Designing a minibinder against a DUF4355 domain-containing protein

The target was a DUF4355 domain-containing protein from Limosilactobacillus, or possibly one domain of it.

Target sequence: MNGKENNTNPEVTVELQNEAQPQEQPKQDEGKEQKTFTREELASAVSAQLNQAKEEFKKTLADEVAKAREDGEKRAKMSADERAEADRKALEEKLAQQRADIEARERKLNTRDALAAAGLHIPSEDVDLFVQKDIDTTHRMIDRFKNLVQTEVQNQIHQRTATKETPRVGANPTKTISPTKSFDQMSYEEKRQLFQEDPAAYQALKDKSVN

Starting minibinder: STPRERRERLRRRRSKIRRFGRILIRMLGVPPRKQAEVVRRLAALAAADDSDDDSEDSVDAQIPRLVAITMPVLA

Co-folded model of the target and the binder:
Amino acid sequence: MNGKENNTNPEVTVELQNEAQPQEQPKQDEGKEQKTFTREELASAVSAQLNQAKEEFKKTLADEVAKAREDGEKRAKMSADERAEADRKALEEKLAQQRADIEARERKLNTRDALAAAGLHIPSEDVDLFVQKDIDTTHRMIDRFKNLVQTEVQNQIHQRTATKETPRVGANPTKTISPTKSFDQMSYEEKRQLFQEDPAAYQALKDKSVN
Amino acid sequence: STPRERRERLRRRRSKIRRFGRILIRMLGVPPRKQAEVVRRLAALAAADDSDDDSEDSVDAQIPRLVAITMPVLA
Repeated sequence: MNGKENNTNPEVTVELQNEAQPQEQPKQDEGKEQKTFTREELASAVSAQLNQAKEEFKKTLADEVAKAREDGEKRAKMSADERAEADRKALEEKLAQQRADIEARERKLNTRDALAAAGLHIPSEDVDLFVQKDIDTTHRMIDRFKNLVQTEVQNQIHQRTATKETPRVGANPTKTISPTKSFDQMSYEEKRQLFQEDPAAYQALKDKSVN
Repeated sequence: STPRERRERLRRRRSKIRRFGRILIRMLGVPPRKQAEVVRRLAALAAADDSDDDSEDSVDAQIPRLVAITMPVLA
């Protein structure tokens, strides 16, 4: 009944405007994910970026014009051979600067990749702290930093566990000085290290040897 | 080096000390109640570091200093 007048178009139009009705929304919902900002906020952000780019271009152009004027004055005072040599040196300097800029960017990117590979989540603003002259030095420094941090984390965990639990027999598999070694067989340095690491074991070995 | 170059080098070194310290605070999970003490010790280290030696600007020299400052706070 209603389907007759409505349905003739509904099924065809439904496919064409399938989500048109509630999805007026898909356009709007898509905007939700893609539009974390209002239209005004987005337009403002784009306008600000454009203005910034315009100002940077104006400054760059003004600097280039000033440079060209200065260079032109110097060249007018030189012989033809001196001008050719000055032009060659200016080009070499420019190319060297561009090369240095590219290399600096590559070092920073390589450092960022190395930090990520090491599992360190360093803010991009702090990546330059780890940048070294070459990638191998960068890797070594990152590994050293990671190892120092991991060592301190392990020490904190060990201190918390040790103070909370009763002593465990297997807790000391990595002691510097074997607890089975006789006290008389230990050097002065070994005795000092044992006392620092496990005063109870030191005293027990000492008492045993006396007897 | 000139006095200006020395002041700039010291400023950069002090900035590196503070920035590395913030990274350590985050990575070591320094409790909020202890962060102020770590920050204070980093500031004292940055202020006391008056070395004019360029080798002292290396990252390798800075890492042990930063660990030595943070360990007592975390104990």

All structures and outcomes here came from computational predictions, not from measurements of binding.

Trial 1 made the edit M27R in the binder's first helix, where Met27 lay against the target's Leu120, Phe145 and Val149. The predicted effect was negative. The variant could not be placed reliably on the target, so its contacts were unknown, but a charged side chain was probably costly to bury among three hydrophobic residues.

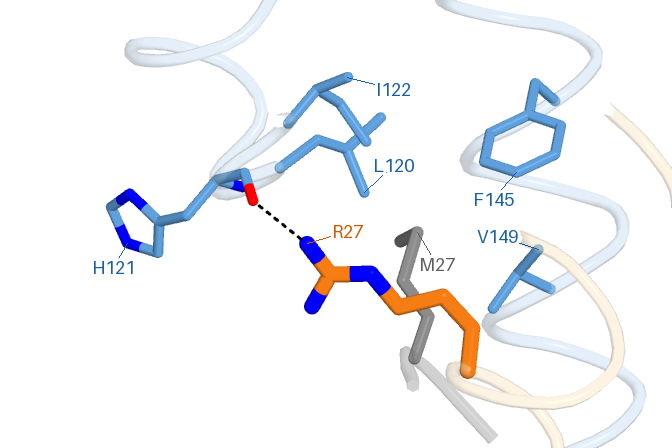
M27R, with the old side chain in gray, the new one in orange, and target residues including Leu120, Phe145 and Val149 in blue. Throughout, dashed lines are the polar contacts of just the one model drawn; the text counts only contacts that most of the models share.

Trial 2 put a neutral polar residue at the same hydrophobic patch with M27Q. The score was about level, and the starting design remained the running best. Gln27 still touched the target's Phe145 and Val149, and exchanged the Leu120 contact for a hydrogen bond to the backbone of target His121. The position apparently accepted some polarity in an uncharged side chain close to methionine in size.

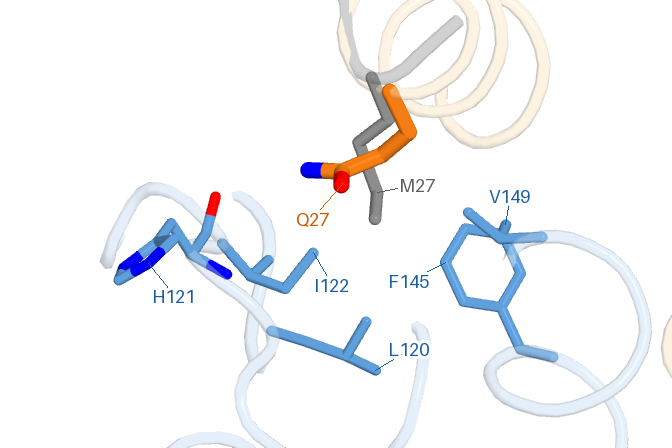
M27Q near target Leu120, His121, Phe145 and Val149, with the old binder laid onto the new pose.

Trial 3 changed the binder's C-terminal residue with A75G. Ala75 sat in a loop and only grazed the target's Gln156 and Gln159. The calculation had no real preference, so alanine stayed. Gly75 kept a faint contact with target Gln159, suggesting that the missing methyl group had contributed little.

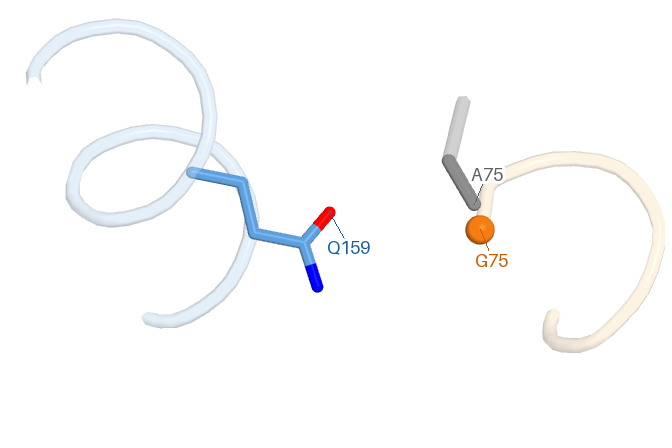
A75G beside target Gln159.

Trial 4 combined K16V and R19K in helix 1. Both original residues rested on the target's Leu129, and Arg19 also formed salt bridges with target Asp126 and Asp128 and a hydrogen bond to the backbone of Glu125. The pair was disfavored by the calculation, and no dependable pose emerged. Lysine keeps the charge but cannot reproduce arginine's spread of hydrogen bonds, while valine is short and less suited to a helix. Either edit could have been responsible.

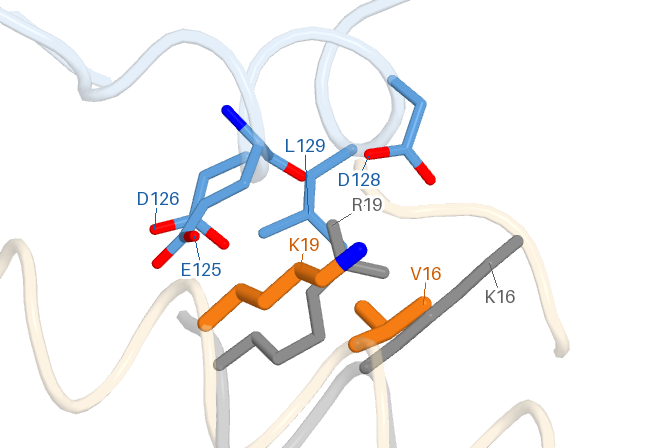
K16V and R19K laid onto the earlier pose, with target Glu125, Asp126, Asp128 and Leu129.

Trial 5 paired R26L with L28P, farther along helix 1. Arg26 hydrogen-bonded to the backbone of target His121 and leaned on Pro123, while the binder's Leu28 just brushed target Val149 and Val153. This variant was far inferior by the score, and its placement was too uncertain to interpret. Proline lacks the backbone amide hydrogen that a helix uses, making it a natural suspect, although this trial alone could not separate the edits.

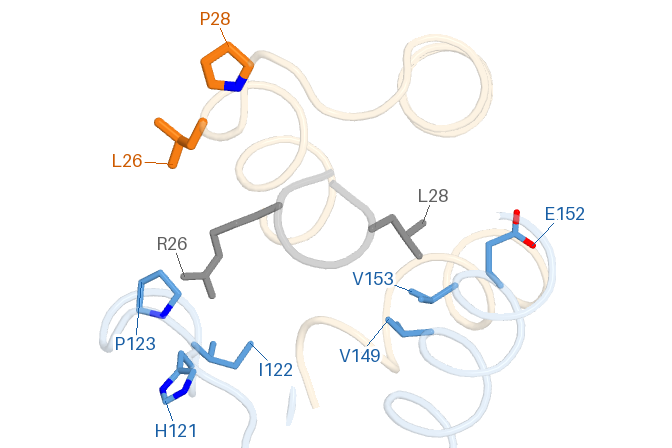
R26L and L28P laid onto the earlier pose, with target His121, Pro123, Val149 and Val153.

Trial 6 tested R19L, replacing the binder arginine that engaged the target's Glu125, Asp126, Asp128 and Leu129. The calculation disfavored it. There was no trustworthy model of the new contacts, but leucine can form neither salt bridges nor side-chain hydrogen bonds, so this acidic stretch of the target probably lost a useful partner.

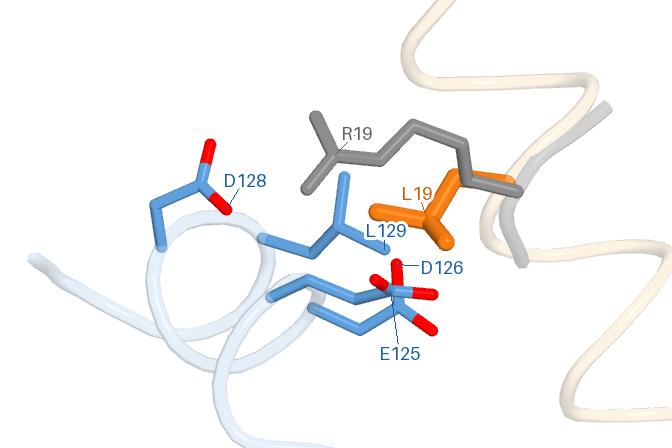
R19L laid onto the earlier pose, with target Glu125, Asp126, Asp128 and Leu129.

Trial 7 moved to helix 3 with I63V and L74Q. Ile63 sat against the target's Met141, Phe145 and Leu148, whereas the binder's Leu74 scarcely reached target Gln156. Together the edits had a negative predicted effect and left the pose unresolved. Shortening a side chain on the hydrophobic surface may have loosened the packing, though a cost from the glutamine could not be excluded.

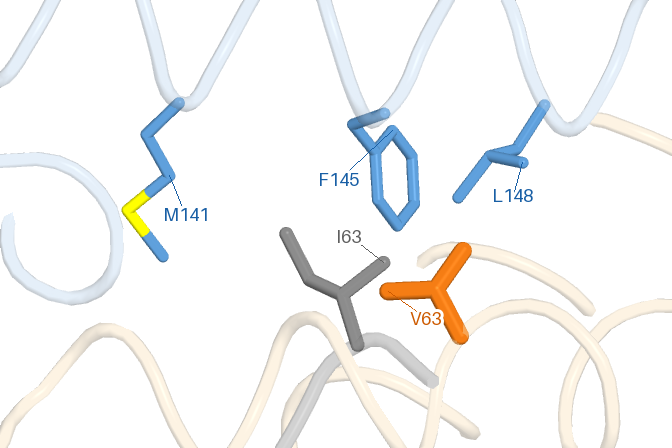
I63V with target Met141, Phe145 and Leu148.

Trial 8 applied R26L alone, still on the starting design, removing the arginine that contacted the target's His121 backbone and Pro123. The predicted effect was strongly positive, and this became the running best. Leu26 itself only skimmed target Pro123, but the binder shifted. Its Leu24 moved from target Phe145 to Val149, its Ile63 also reached Val149, and its Pro64 met target Glu152. Binder Lys16 and Val59 lost their respective contacts with target Leu129 and Met141. The gain may therefore have come from reseating the helices more than from leucine's own packing. The result also implicated L28P in trial 5.

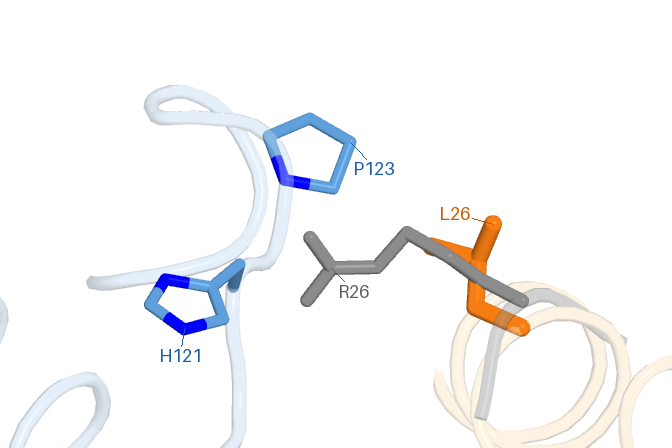
R26L near target His121 and Pro123, with the old binder laid onto the new pose.

Trial 9 added P72D in helix 3, where Pro72 made only glancing contact with the target's Arg160. The variant was superior by the score and became the running best, carrying R26L and P72D. Asp72 had no stable partner on the target. Elsewhere, binder Lys16, Arg19 and Glu56 gained packing against target Leu129, Asp126 and Met141, respectively, while binder Ile23 left target Phe130 and binder Ile63 left target Val149. Relieving the helix of a proline was a plausible explanation.

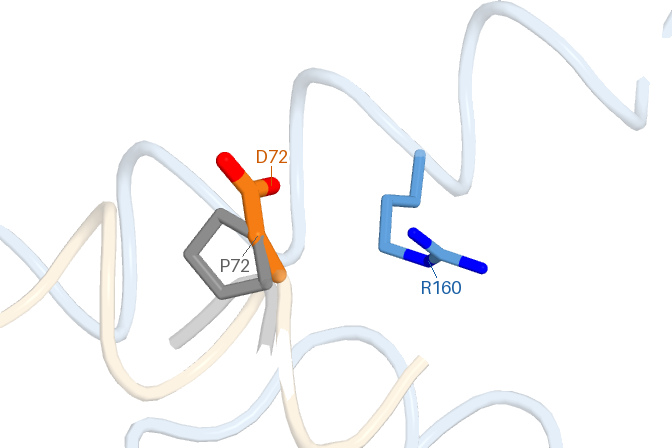
P72D beside target Arg160.

Trial 10 introduced L74F near the end of helix 3, where Leu74 had no consistent contact with the target. The predicted effect was neutral, and the edit was dropped. Phe74 found no lasting contact either, although binder Asp60 gained packing against target Arg144. A larger hydrophobic group seemingly offered little this far out.

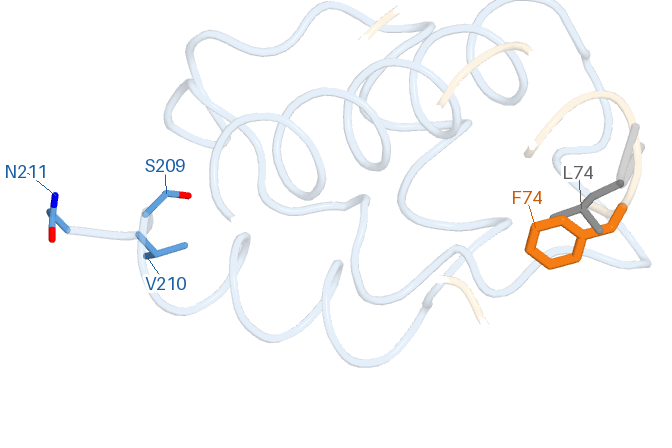
L74F with target Ser209, Val210 and Asn211.

Trial 11 made V67T in helix 3, at a valine nestled against the target's Val149, Glu152 and Val153. It roughly tied with the running best, so valine was retained. Of those partners, Thr67 kept only Glu152. However, binder Ile23 reached target Phe130, binder Ala68 met target Glu152, and the backbone of binder Met71 hydrogen-bonded to target Arg160. These gains may have offset the lost hydrophobic packing.

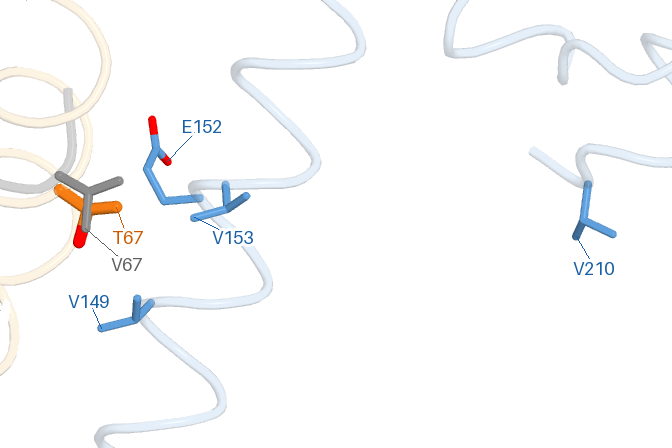
V67T with target Val149, Glu152 and Val153.

Trial 12 tried L28V in helix 1, where Leu28 still touched the target's Val149 and Val153 only lightly. It was heavily disfavored by the calculation. Val28 retained a marginal contact with target Val153, and binder Ile63 lost target Leu148, while binder Arg19 gained a salt bridge to target Asp128 and binder Ile23 reached target Phe130. These changes did not explain so large a drop. Since valine and proline both suit helices less well than leucine, Leu28 may have supported the binder's own fold.

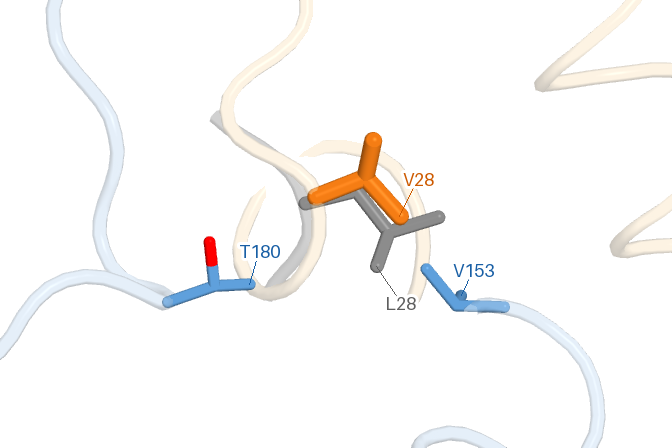
L28V with target Val153 and Thr180, the old binder laid onto the new pose.

Trial 13 combined R19V and I23L in helix 1. Arg19 lay against target Asp126 and Leu129, forming a salt bridge with the former, and the binder's Ile23 touched target Ile122, Asp126 and Phe145. The combination was inferior by the score. Val19 preserved the packing but not the salt bridge. Leu23 kept target Ile122 and Phe145 and traded Asp126 for Leu120 and Phe130. Binder Met27 also gained target Lys146, and binder Glu56 lost target Met141. A penalty for losing the charge would agree with trial 6, but neither edit was tested alone.

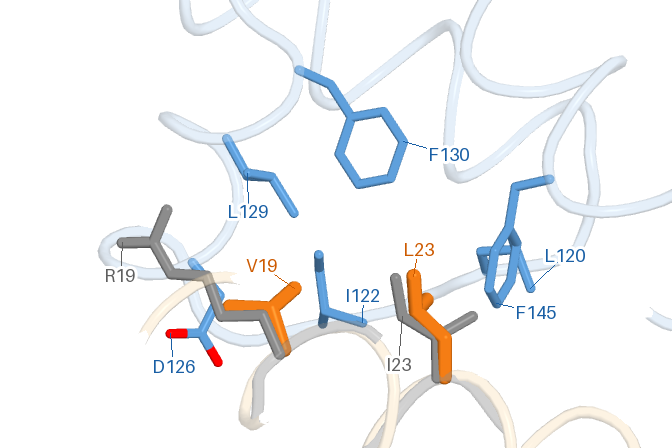
R19V and I23L with target Ile122, Asp126, Leu129, Phe130 and Phe145, the old binder laid onto the new pose.

Trial 14 replaced two acidic residues in helix 3 through E56A and D60L. Glu56 rested on target Met141, while the binder's Asp60 formed a salt bridge with target Arg144 and touched Leu148. The calculation favored the pair, and both joined R26L and P72D in the running best. Ala56 stayed on target Met141, and Leu60 spread across target Met141, Arg144 and Phe145. Binder Arg19 gained a salt bridge to target Asp128, and binder Leu24 and Ile63 regained target Phe145 and Val149, respectively. Target Asp126 lost its packing with binder Arg19 and a salt bridge with binder Arg22, and target Val149 lost binder Met27. Covering this largely nonpolar surface was probably worth more than Asp60's salt bridge, though the credit belonged to the two edits jointly.

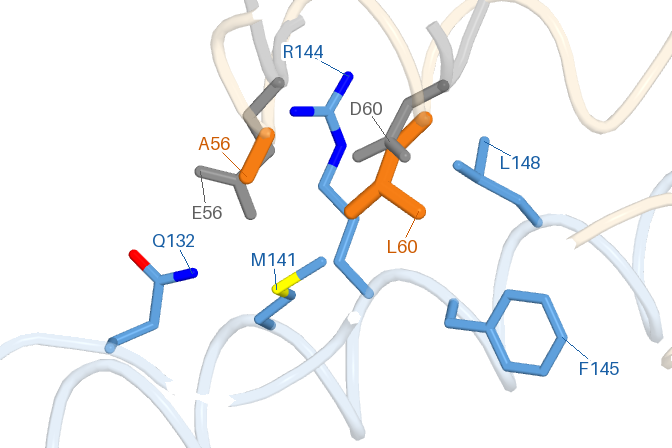
E56A and D60L with target Met141, Arg144, Phe145 and Leu148.

Trial 15 made D72S, at a binder aspartate that by now formed a salt bridge with the target's Arg160. The score hardly moved, and Asp72 stayed. Ser72 made no persistent target contact, so the salt bridge appeared dispensable. That supported the idea that removing proline had been the useful part of trial 9.

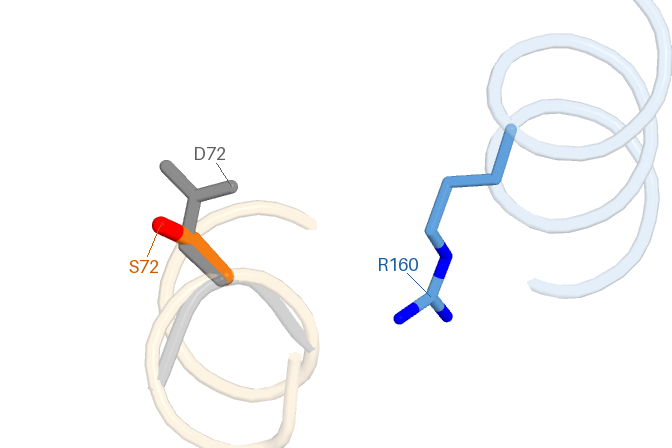
D72S beside target Arg160.

Trial 16 restored the original residue with L26R, where the binder's Leu26 now rested on target Pro123. The calculation was essentially indifferent, and leucine was kept. Arg26 also lay against Pro123, without its former hydrogen bond to target His121, and binder Ile23 lost target Phe145. The large advantage in trial 8 thus seemed to depend on context. Perhaps the later helix 3 edits held the pose with either residue present.

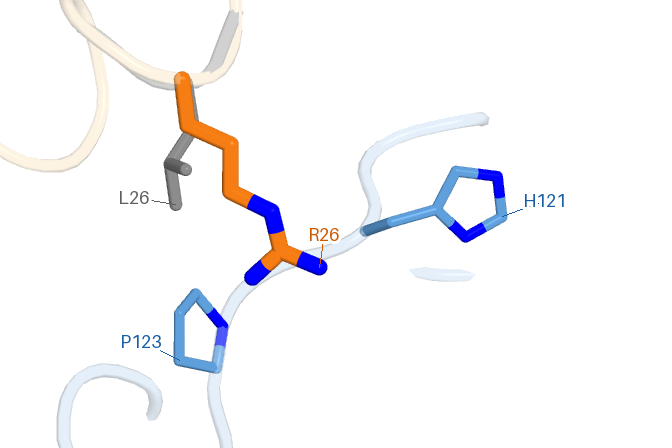
L26R near target His121 and Pro123, with the old binder laid onto the new pose.

The best design overall came from trial 14 and carried R26L, E56A, D60L and P72D. It was far superior to the start by the score, and its interface was predicted with confidence.

Final sequence: STPRERRERLRRRRSKIRRFGRILILMLGVPPRKQAEVVRRLAALAAADDSDDDSADSVLAQIPRLVAITMDVLA

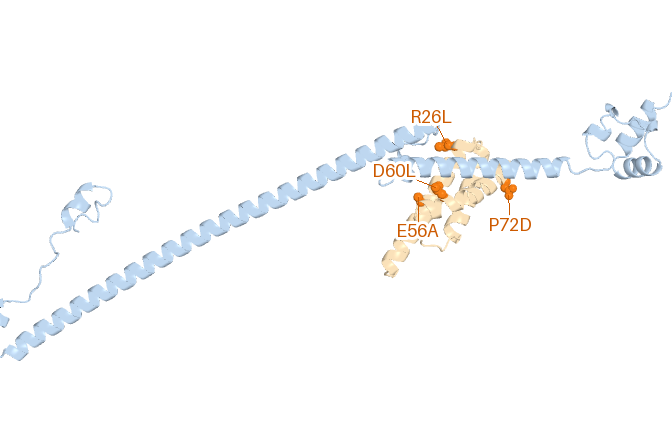
The whole final complex, with the target in pale blue, the binder in pale orange and the side chains that differ from the start as orange spheres.

Against this target, the predictions favored two helices presenting a broad hydrophobic face around the target's Phe145. From helix 1, binder Phe20, Ile23, Leu24 and Met27 together covered that residue and target Leu120, Ile122, Leu129, Phe130 and Val149. From helix 3, binder Ala56, Leu60, Ile63, Pro64, Val67 and Met71 followed the target helix from Met141 to Gln156. Charge appeared most useful at binder position 19, where arginine paired with target Asp126 and Asp128. Binder Asp57 and Asp72 also formed salt bridges, with target Arg144 and Arg160, but the first was untested and the second could be spared.

The predictions therefore favored keeping the binder's Arg19, an uncharged residue at 27, nonpolar residues at 56 and 60 taken together, and probably the full length of Ile63. Leucine at 26 helped greatly in one background and made little difference in another, while A75G and L74F changed little. The things to avoid were arginine in the hydrophobic patch at 27, proline in the helices at 28 or 72, and valine in place of Leu28, a residue that mattered far more than its slight contact with the target suggested.